Q: The target is the transcriptional regulator MraZ from Palleronia: MFDVFIGQHENKIDAKARLSIPADFRKVIDQGHQDREPGTPATFLLVFGDERTPYLEGMTLARLKKITKQIRRMPKSDPRRNQLEEAIYEKSQQLVLDDTGRIVLPARGRDKLGISANDTVVFAGRGDSFRLWKPDAHATATERPPADPAIDYDPDRDPMDYLDGDEDDEE

The starting design is an 81-residue minibinder: GIEELVKEFKKLADIYVKELKEMADDHIAVKMFVNNAAKDFADIKYLQEKGELEESEVEYLIMQVKTNFKLVKYEVEKERQ

The predicted pose of the binder on its target:
Amino acid sequence: MFDVFIGQHENKIDAKARLSIPADFRKVIDQGHQDREPGTPATFLLVFGDERTPYLEGMTLARLKKITKQIRRMPKSDPRRNQLEEAIYEKSQQLVLDDTGRIVLPARGRDKLGISANDTVVFAGRGDSFRLWKPDAHATATERPPADPAIDYDPDRDPMDYLDGDEDDEE
Amino acid sequence: GIEELVKEFKKLADIYVKELKEMADDHIAVKMFVNNAAKDFADIKYLQEKGELEESEVEYLIMQVKTNFKLVKYEVEKERQ
């Protein structure tokens, strides 16, 4: 049973701002909201972010609950807790999948992405979350900082080489 | 009409916020509901000012606020038992 968002998908947003969520992503969303009242539609959290990122981020209610437990363990005076609360609780919205697996993408999300009627939206799976992008922003995005030997990070390395746990367990 | 749908959304949101706050004002699901309802209404006003508000979007938001109310109420009641 899969509980991760995998793959890249594209759907068009229609003239009424309705956007189909990819079928595989709907399965993950449903899986992450199993504790809901029977017969109710699944929901997920859409995080809007700010100008530092060109995408919106979606996550399951199950992930939100795990994040909430982490936030509660931080001291209330911690400025990092304040940043998390702002991002996760304030700059976000819980969205409901309709009968056909669509949402209306909120106006503030459409404005951030620069998405208009009949535009294509890219869905990119990132494991425990997914991202929504305007296609050209997705095509030109980079999240690869310079190499950092202190943590054995190299933007040119084969990422499979970071999985030393499986290699160490081959004994 | 669209004006009647906007009035319906606002009425429902206000009623649901009041009821949920009376049940469990400190519960995270209730706080999220209050934030969601406020953002939905702000989006309605924003789109009205731009002349871009569609009836179908308000109908979706009415469905969403009703659904989220039911879900939050269920969550609060289950945890208070």
């Amino acid at each position: 049973m899969f509980d991760v968002f995998i793959g890249q998908h594209e759907n068009k947003i229609d003239a009424k701002a309705r956007l189909s969520i990819p079928a595989d992503f709907r399965k993950v969303i449903d899986q992450g909201h199993q504790d809901r009242e029977p017969g109710t539609p699944a929901t997920f959290l859409l995080v809007f972010g700010d100008e530092r990122t060109p995408y919106l981020e979606g996550m399951t209610l199950a992930r939100l609950k795990k994040i909430t437990k982490q936030i509660r363990r931080m001291p209330k005076s911690d400025p990092r807790r304040n940043q998390l609360e702002e991002a996760i609780y304030e700059k976000s919205q819980q969205l409901v999948l309709d009968d056909t697996g669509r949402i209306v993408l909120p106006a503030r999300g459409r404005d951030k992405l620069g998405i208009s009627a009949n535009d294509t939206v890219v869905f990119a799976g990132r494991g425990d979350s997914f991202r929504l992008w305007k296609p050209d922003a997705h095509a030109t995005a980079t999240e690869r900082p310079p190499a950092d030997p202190a943590i054995d990070y190299d933007p040119d390395r084969d990422p499979m080489d970071y999985l030393d746990g499986d290699e160490d367990d081959e004994e | 009409g669209i004006e009647e749908l906007v009035k319906e959304f606002k009425k429902l949101a206000d009623i649901y916020v009041k009821e949920l706050k009376e049940m469990a004002d400190d519960h995270i699901a209730v706080k999220m509901f209050v934030n969601n309802a406020a953002k939905d209404f702000a989006d309605i006003k924003y789109l009205q000012e731009k002349g871009e508000l569609e009836e179908s979007e308000v109908e979706y938001l009415i469905m969403q606020v009703k659904t989220n109310f039911k879900l939050v109420k269920y969550e609060v009641e289950k945890e208070r038992q």

How does it sit on the target?

A: It uses its second and third helices. Helix 2 lies against target Y89 to Q94 and reaches A107 and D111. Helix 3 crosses target V96 and V104 and continues to the loop around E37. All structures and binding effects here are computed estimates that experiments would have to confirm. Each round modifies the template, meaning the best design so far.

Q: What does M32R/M63A do to the binder?

A: M32 rests on target L64, and M63 on target V96. The variant ranks far lower. No reliable pose emerges, so contacts cannot explain the result, though losing two nonpolar contacts may contribute.

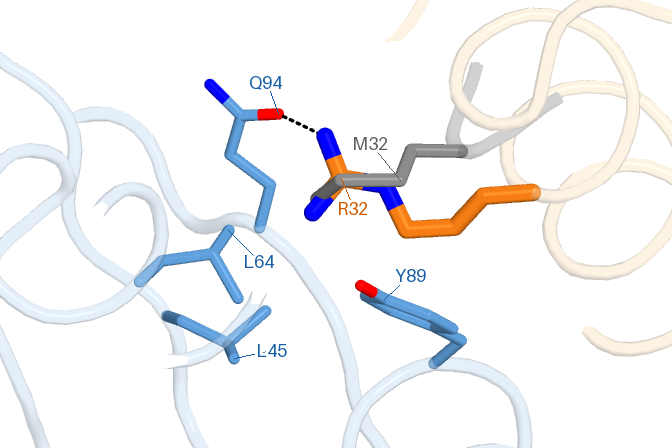
M32R is shown near target L64, Y89 and Q94, with the old side chain gray, the new one orange and target residues blue. Dashes in these pictures mark polar contacts in a single prediction; the description keeps to bonds found in a majority of the models.

Q: And K70R/Y74W?

A: K70 lies against target E37 and T40, and Y74 against R36 and E37. Computed binding goes up, and this becomes the template. R70 forms a salt bridge with target E37, W74 covers D35 through E37, and binder K78 gains a salt bridge to D35. Charge pairing and a broader ring probably suit this acidic loop.

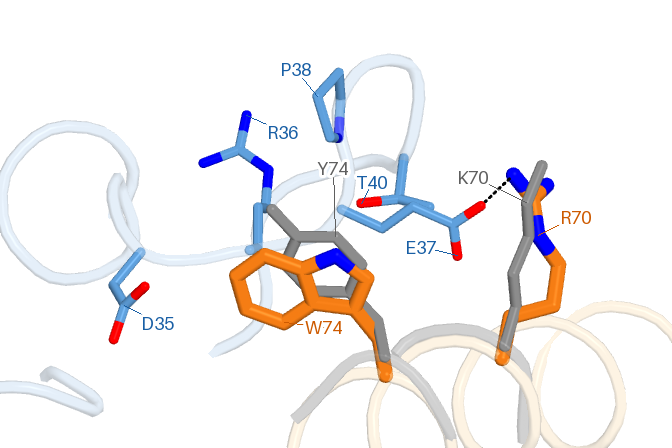
K70R and Y74W appear beside target D35, R36, E37 and T40.

Q: What happens with D40T/R70Y?

A: D40 hydrogen-bonds to target Q93, while R70 pairs with target E37. The modelled interface deteriorates. T40 keeps the hydrogen bond, but Y70 only grazes E37, so the missing salt bridge is a likely cause.

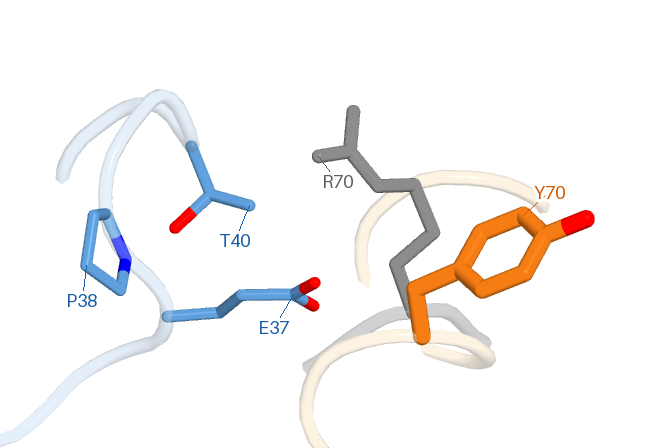
R70Y is drawn with target E37, P38 and T40.

Q: How does E54L/E57I fare?

A: E54, in a binder loop, has no lasting contact; E57 touches target V104 and forms a salt bridge with R110. The design ranks higher, and both replacements carry forward. L54 meets target K16, I57 sits against A17 and V104, and binder D43 and S56 gain hydrogen bonds to the target backbone. The added packing and bonds seem to outweigh the lost salt bridge.

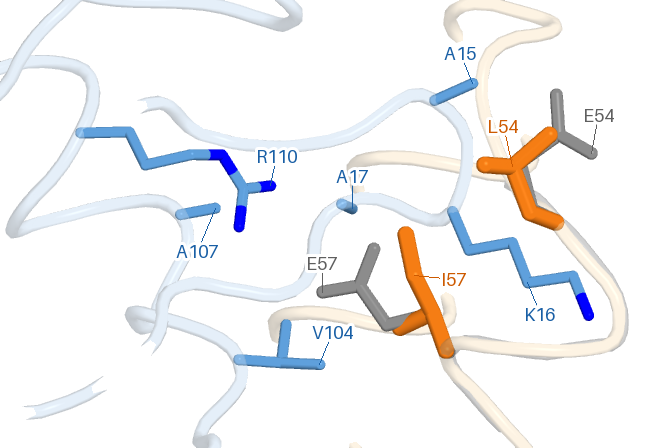
E54L and E57I are shown with target K16, A17, V104 and R110.

Q: What about L54D/Y60L?

A: L54 leans on target K16. Y60 lies against target I103 and V104 and hydrogen-bonds to the V96 backbone. Computed binding goes down sharply. D54 finds no stable partner, while L60 touches target R18 and V104 but has no hydroxyl to make the bond. Both losses plausibly matter.

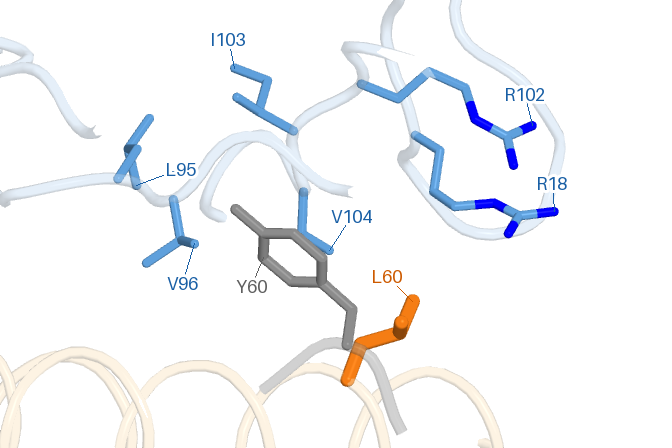
Y60L appears among target R18, V96, I103 and V104.

Q: Where does N36F/L47M land?

A: N36 contacts target Q93 and Q94, bonding to the latter's backbone, and L47 only brushes target R110. The ranking is about the same, so the template stays. F36 spreads over target L45 and S92 to Q94, with a backbone hydrogen bond to Q93, and M47 reaches A107. Binder K39 loses packing against Q93 and R108, perhaps cancelling those gains.

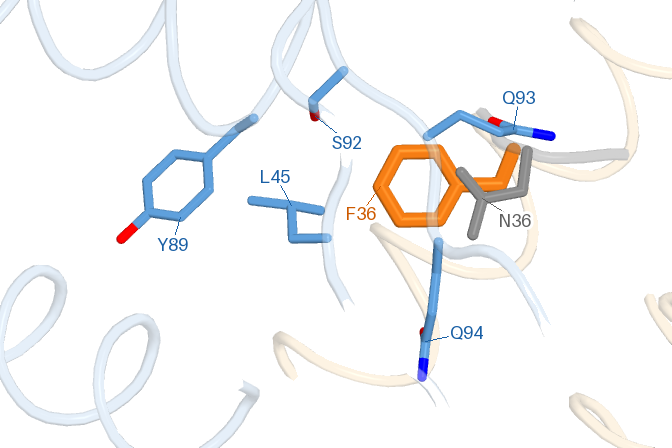
N36F is drawn beside target L45, S92, Q93 and Q94.

Q: What comes of R70K/W74K?

A: R70 pairs with target E37, and W74 covers D35 through E37. The modelled interface deteriorates greatly. K74 takes over the salt bridge, but K70 has no regular contact, and binder L71 loses target H33, R36 and T40. Positive charge alone apparently cannot hold this loop against the helix.

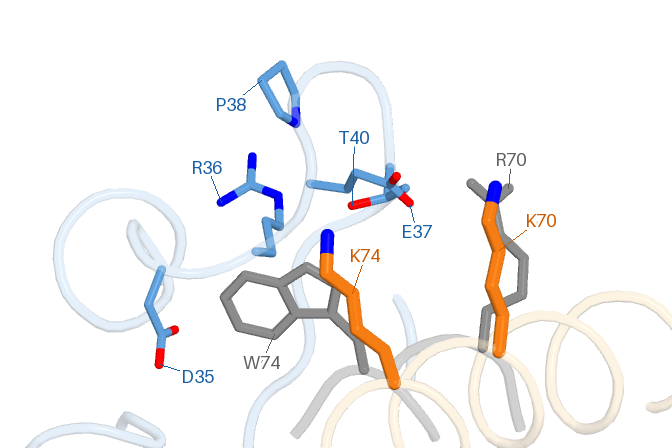
R70K and W74K are shown by target D35, R36, E37 and T40.

Q: And the round with K39N/Y60W?

A: K39 touches target F48, Q93 and R108 and bonds to the E90 backbone; Y60 bonds to target V96 beside I103 and V104. This pair ranks lower. N39 bonds to the target S92 backbone instead, while W60 keeps the packing without the V96 bond. Binder D43 and S56 also lose their backbone bonds, suggesting a poorer hydrogen-bond network overall.

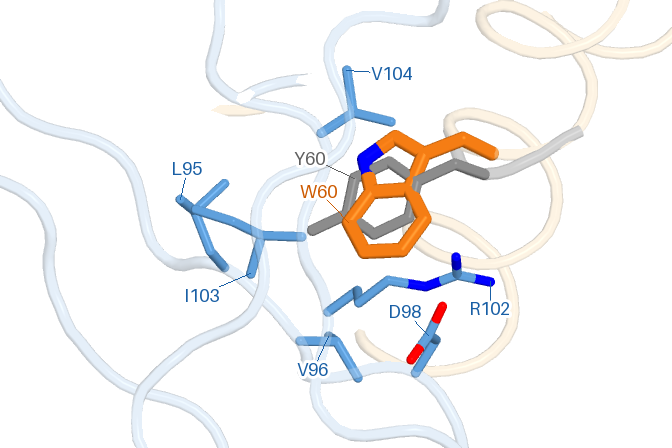
Y60W appears with target V96, I103 and V104.

Q: What does M63H/N68S do?

A: M63 rests on target V96 and D98, whereas N68 skims T43, Q94 and V96. Computed binding goes down. H63 makes no persistent contact, and S68 hardly reaches V96. Methionine's flexible, nonpolar chain probably fits against the valine better than a polar ring does.

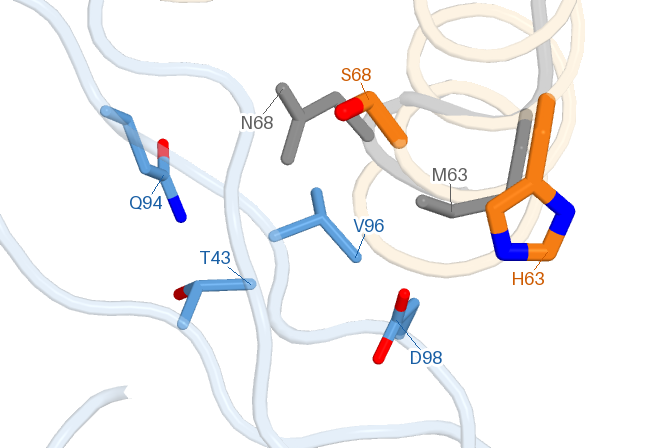
M63H and N68S are drawn near target T43, Q94, V96 and D98.

Q: How about I28A/M63F?

A: I28 touches target Y89, and M63 touches V96 and D98. Computed binding is essentially unchanged, and the template is kept. A28 loses contact, while F63 retains both partners and adds target P41. Either a gain offsets a loss or neither replacement matters much.

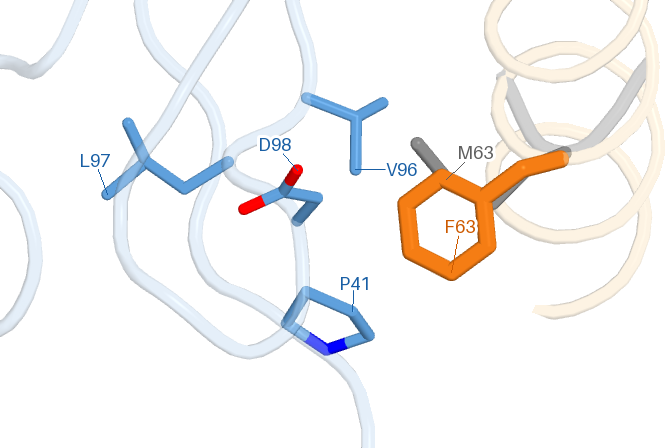
M63F is shown with target P41, V96 and D98.

Q: What follows from K39L/W74Y?

A: K39 bonds to target E90 and lies along F48, Q93 and the similarly charged R108; W74 covers target D35 through E37. The variant ranks about level and is not adopted. L39 still touches Q93 and R108, and Y74 meets target R36 through P38. Binder K78 trades its D35 salt bridge for a backbone bond. Relief of charge repulsion may balance the lost contacts.

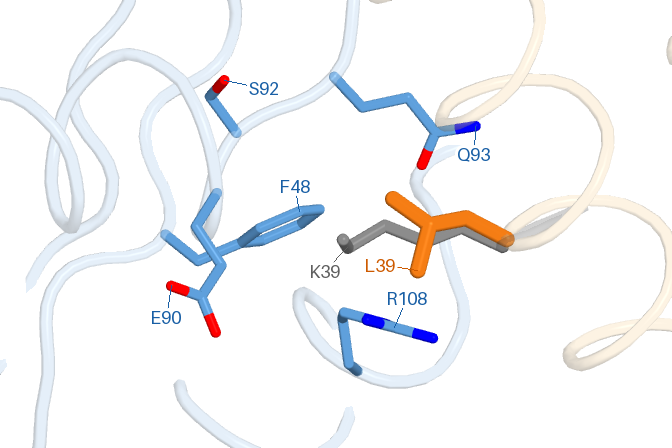
K39L appears beside target F48, E90, Q93 and R108.

Q: How does Y60L/M63I turn out?

A: Y60 engages target V96, I103 and V104, and M63 meets V96 and D98. The design ranks much lower. L60 touches target R18 and V104 without the backbone bond, I63 has no stable contact, and binder L54 and S56 lose interactions with target K16. Nonpolar character seems insufficient here without suitable reach and shape.

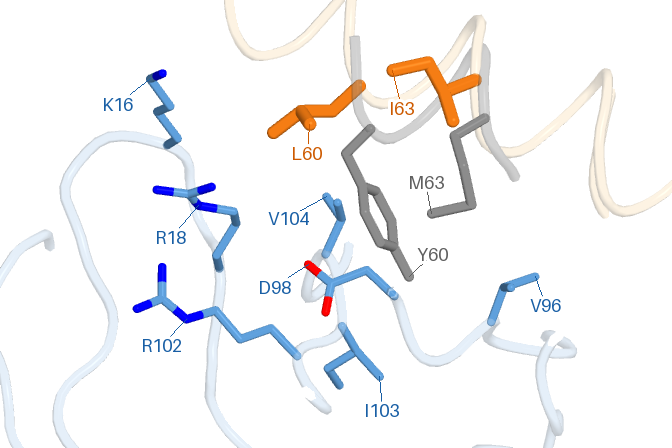
Y60L and M63I are drawn among target R18, V96, D98 and V104.

Q: And M63R/R70K?

A: M63 lies on target V96 and D98, and R70 pairs with E37. Computed binding goes down steeply. R63 settles on no partner despite the nearby acid, and K70 touches target T40 without a salt bridge. Giving up both packing and charge pairing is the likely cost.

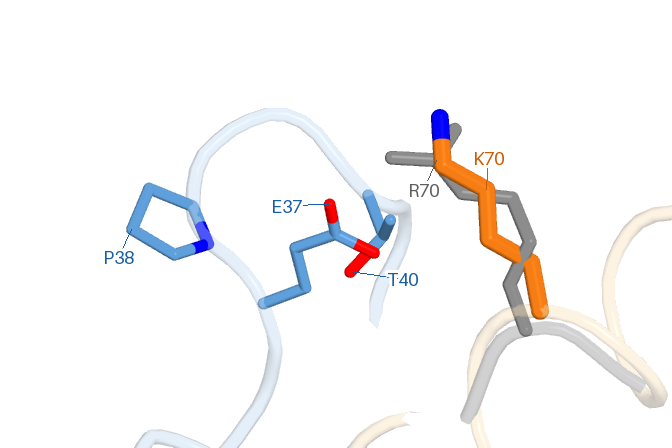
R70K is shown near target E37, P38 and T40.

Q: What happens with D43Y/Y60M?

A: D43 touches target A107 and bonds to its backbone, while Y60 bonds to V96 and contacts I103 and V104. The result ranks far lower. Its placement on the target is too uncertain to describe new contacts, but removing two hydrogen-bond anchors could be responsible.

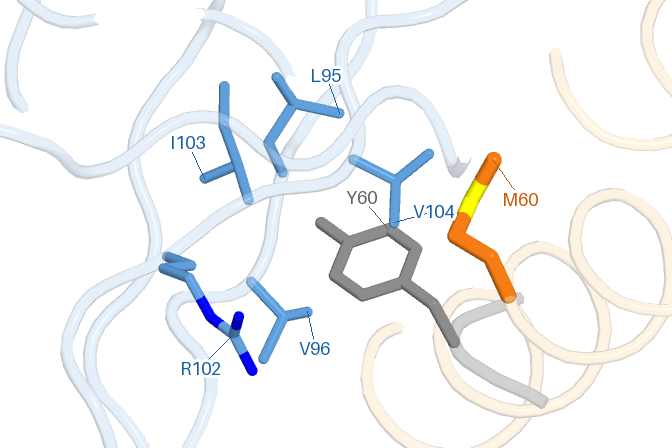
Y60M appears alongside target V96, I103 and V104.

Q: What about F9W/N68L?

A: F9, in helix 1, makes no sustained target contact, and N68 only grazes target T43, Q94 and V96. The modelled interface improves, making this the template. L68 settles against Q94 and V96, while W9 stays off the interface. Leucine's closer packing is the likelier reason, although an effect of W9 on the binder's fold cannot be excluded.

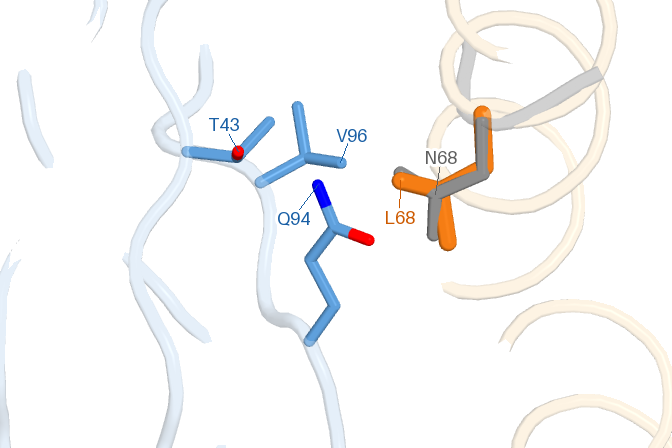
N68L is drawn with target T43, Q94 and V96.

Q: How does D43E/L68A compare?

A: D43 bonds to the target A107 backbone, and L68 rests on Q94 and V96. It ranks lower than the template. E43 keeps the bond and adds target P106, but A68 loses contact, and binder N35 and N36 lose their bonds to the target backbone. Alanine is probably too small to support this patch.

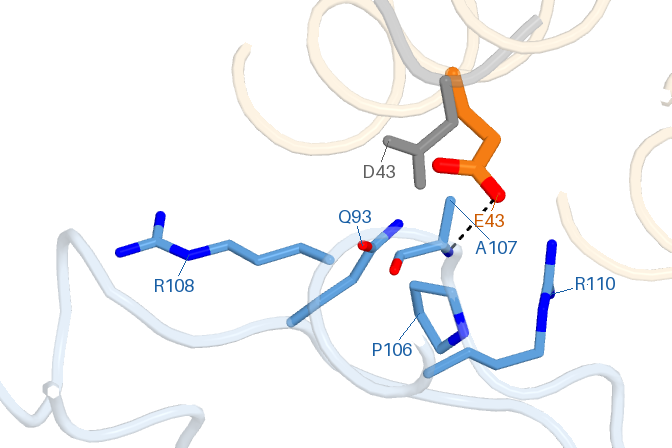
D43E is shown beside target P106, A107 and R108.

Q: And N36Q/Q64Y?

A: N36 touches target Q93 and Q94, and Q64 touches L95 and V96; they bond to the backbone at Q94 and V96, respectively. The modelled interface deteriorates markedly. Q36 retains only Q93, while Y64 covers Q94 through V96 and bonds to Q94 instead. Binder M32, N35 and K39 also lose contacts, so the larger side chains may disturb the fit along this target strand.

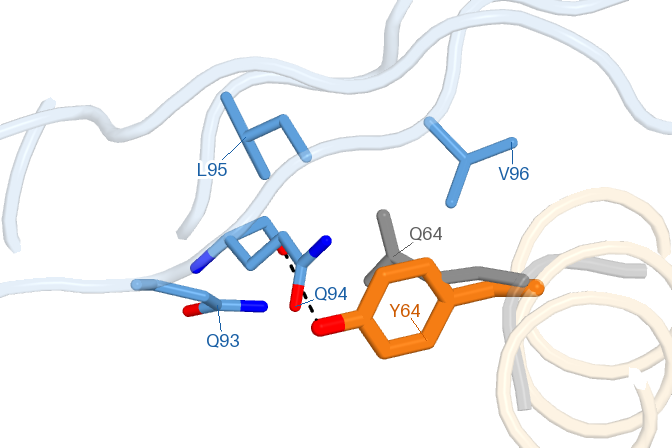
Q64Y appears against target Q93, Q94, L95 and V96.

Q: Which design is best overall?

A: The one carrying F9W/E54L/E57I/N68L/K70R/Y74W, which ranks far higher than the start and has a confidently predicted interface. Its sequence is: GIEELVKEWKKLADIYVKELKEMADDHIAVKMFVNNAAKDFADIKYLQEKGELLESIVEYLIMQVKTLFRLVKWEVEKERQ

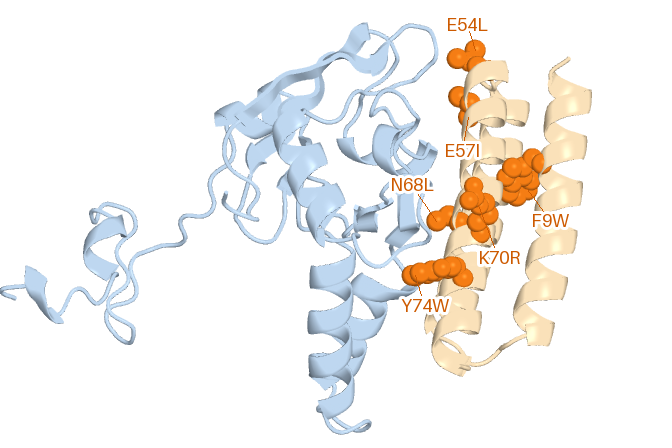
The final complex shows the target in pale blue and the binder in pale orange, with side chains that differ from the start as orange spheres.

Q: What does this target want from a binder?

A: The predictions favor hydrogen bonds to the target backbone, surrounded by close packing. Binder N35, N36, Y60 and Q64 supply those bonds along target S92 to V96, and D43 adds one at A107. Around target V96, the favored binder residues are leucine at 68 and methionine at 63, where phenylalanine also appears tolerable. Nonpolar side chains at binder 54 and 57 suit target K16, A17 and V104. The target's D35 to E37 loop is best matched by binder R70, a large aromatic at 74 and support from L71 and K78.

Because replacements come in pairs, individual preferences remain inferences. With that caution, the predictions favor keeping binder Y60 and R70 and avoiding small, charged, polar or beta-branched residues at 63, small ones at 68, lysine at 74, and extra bulk at 36 and 64 together.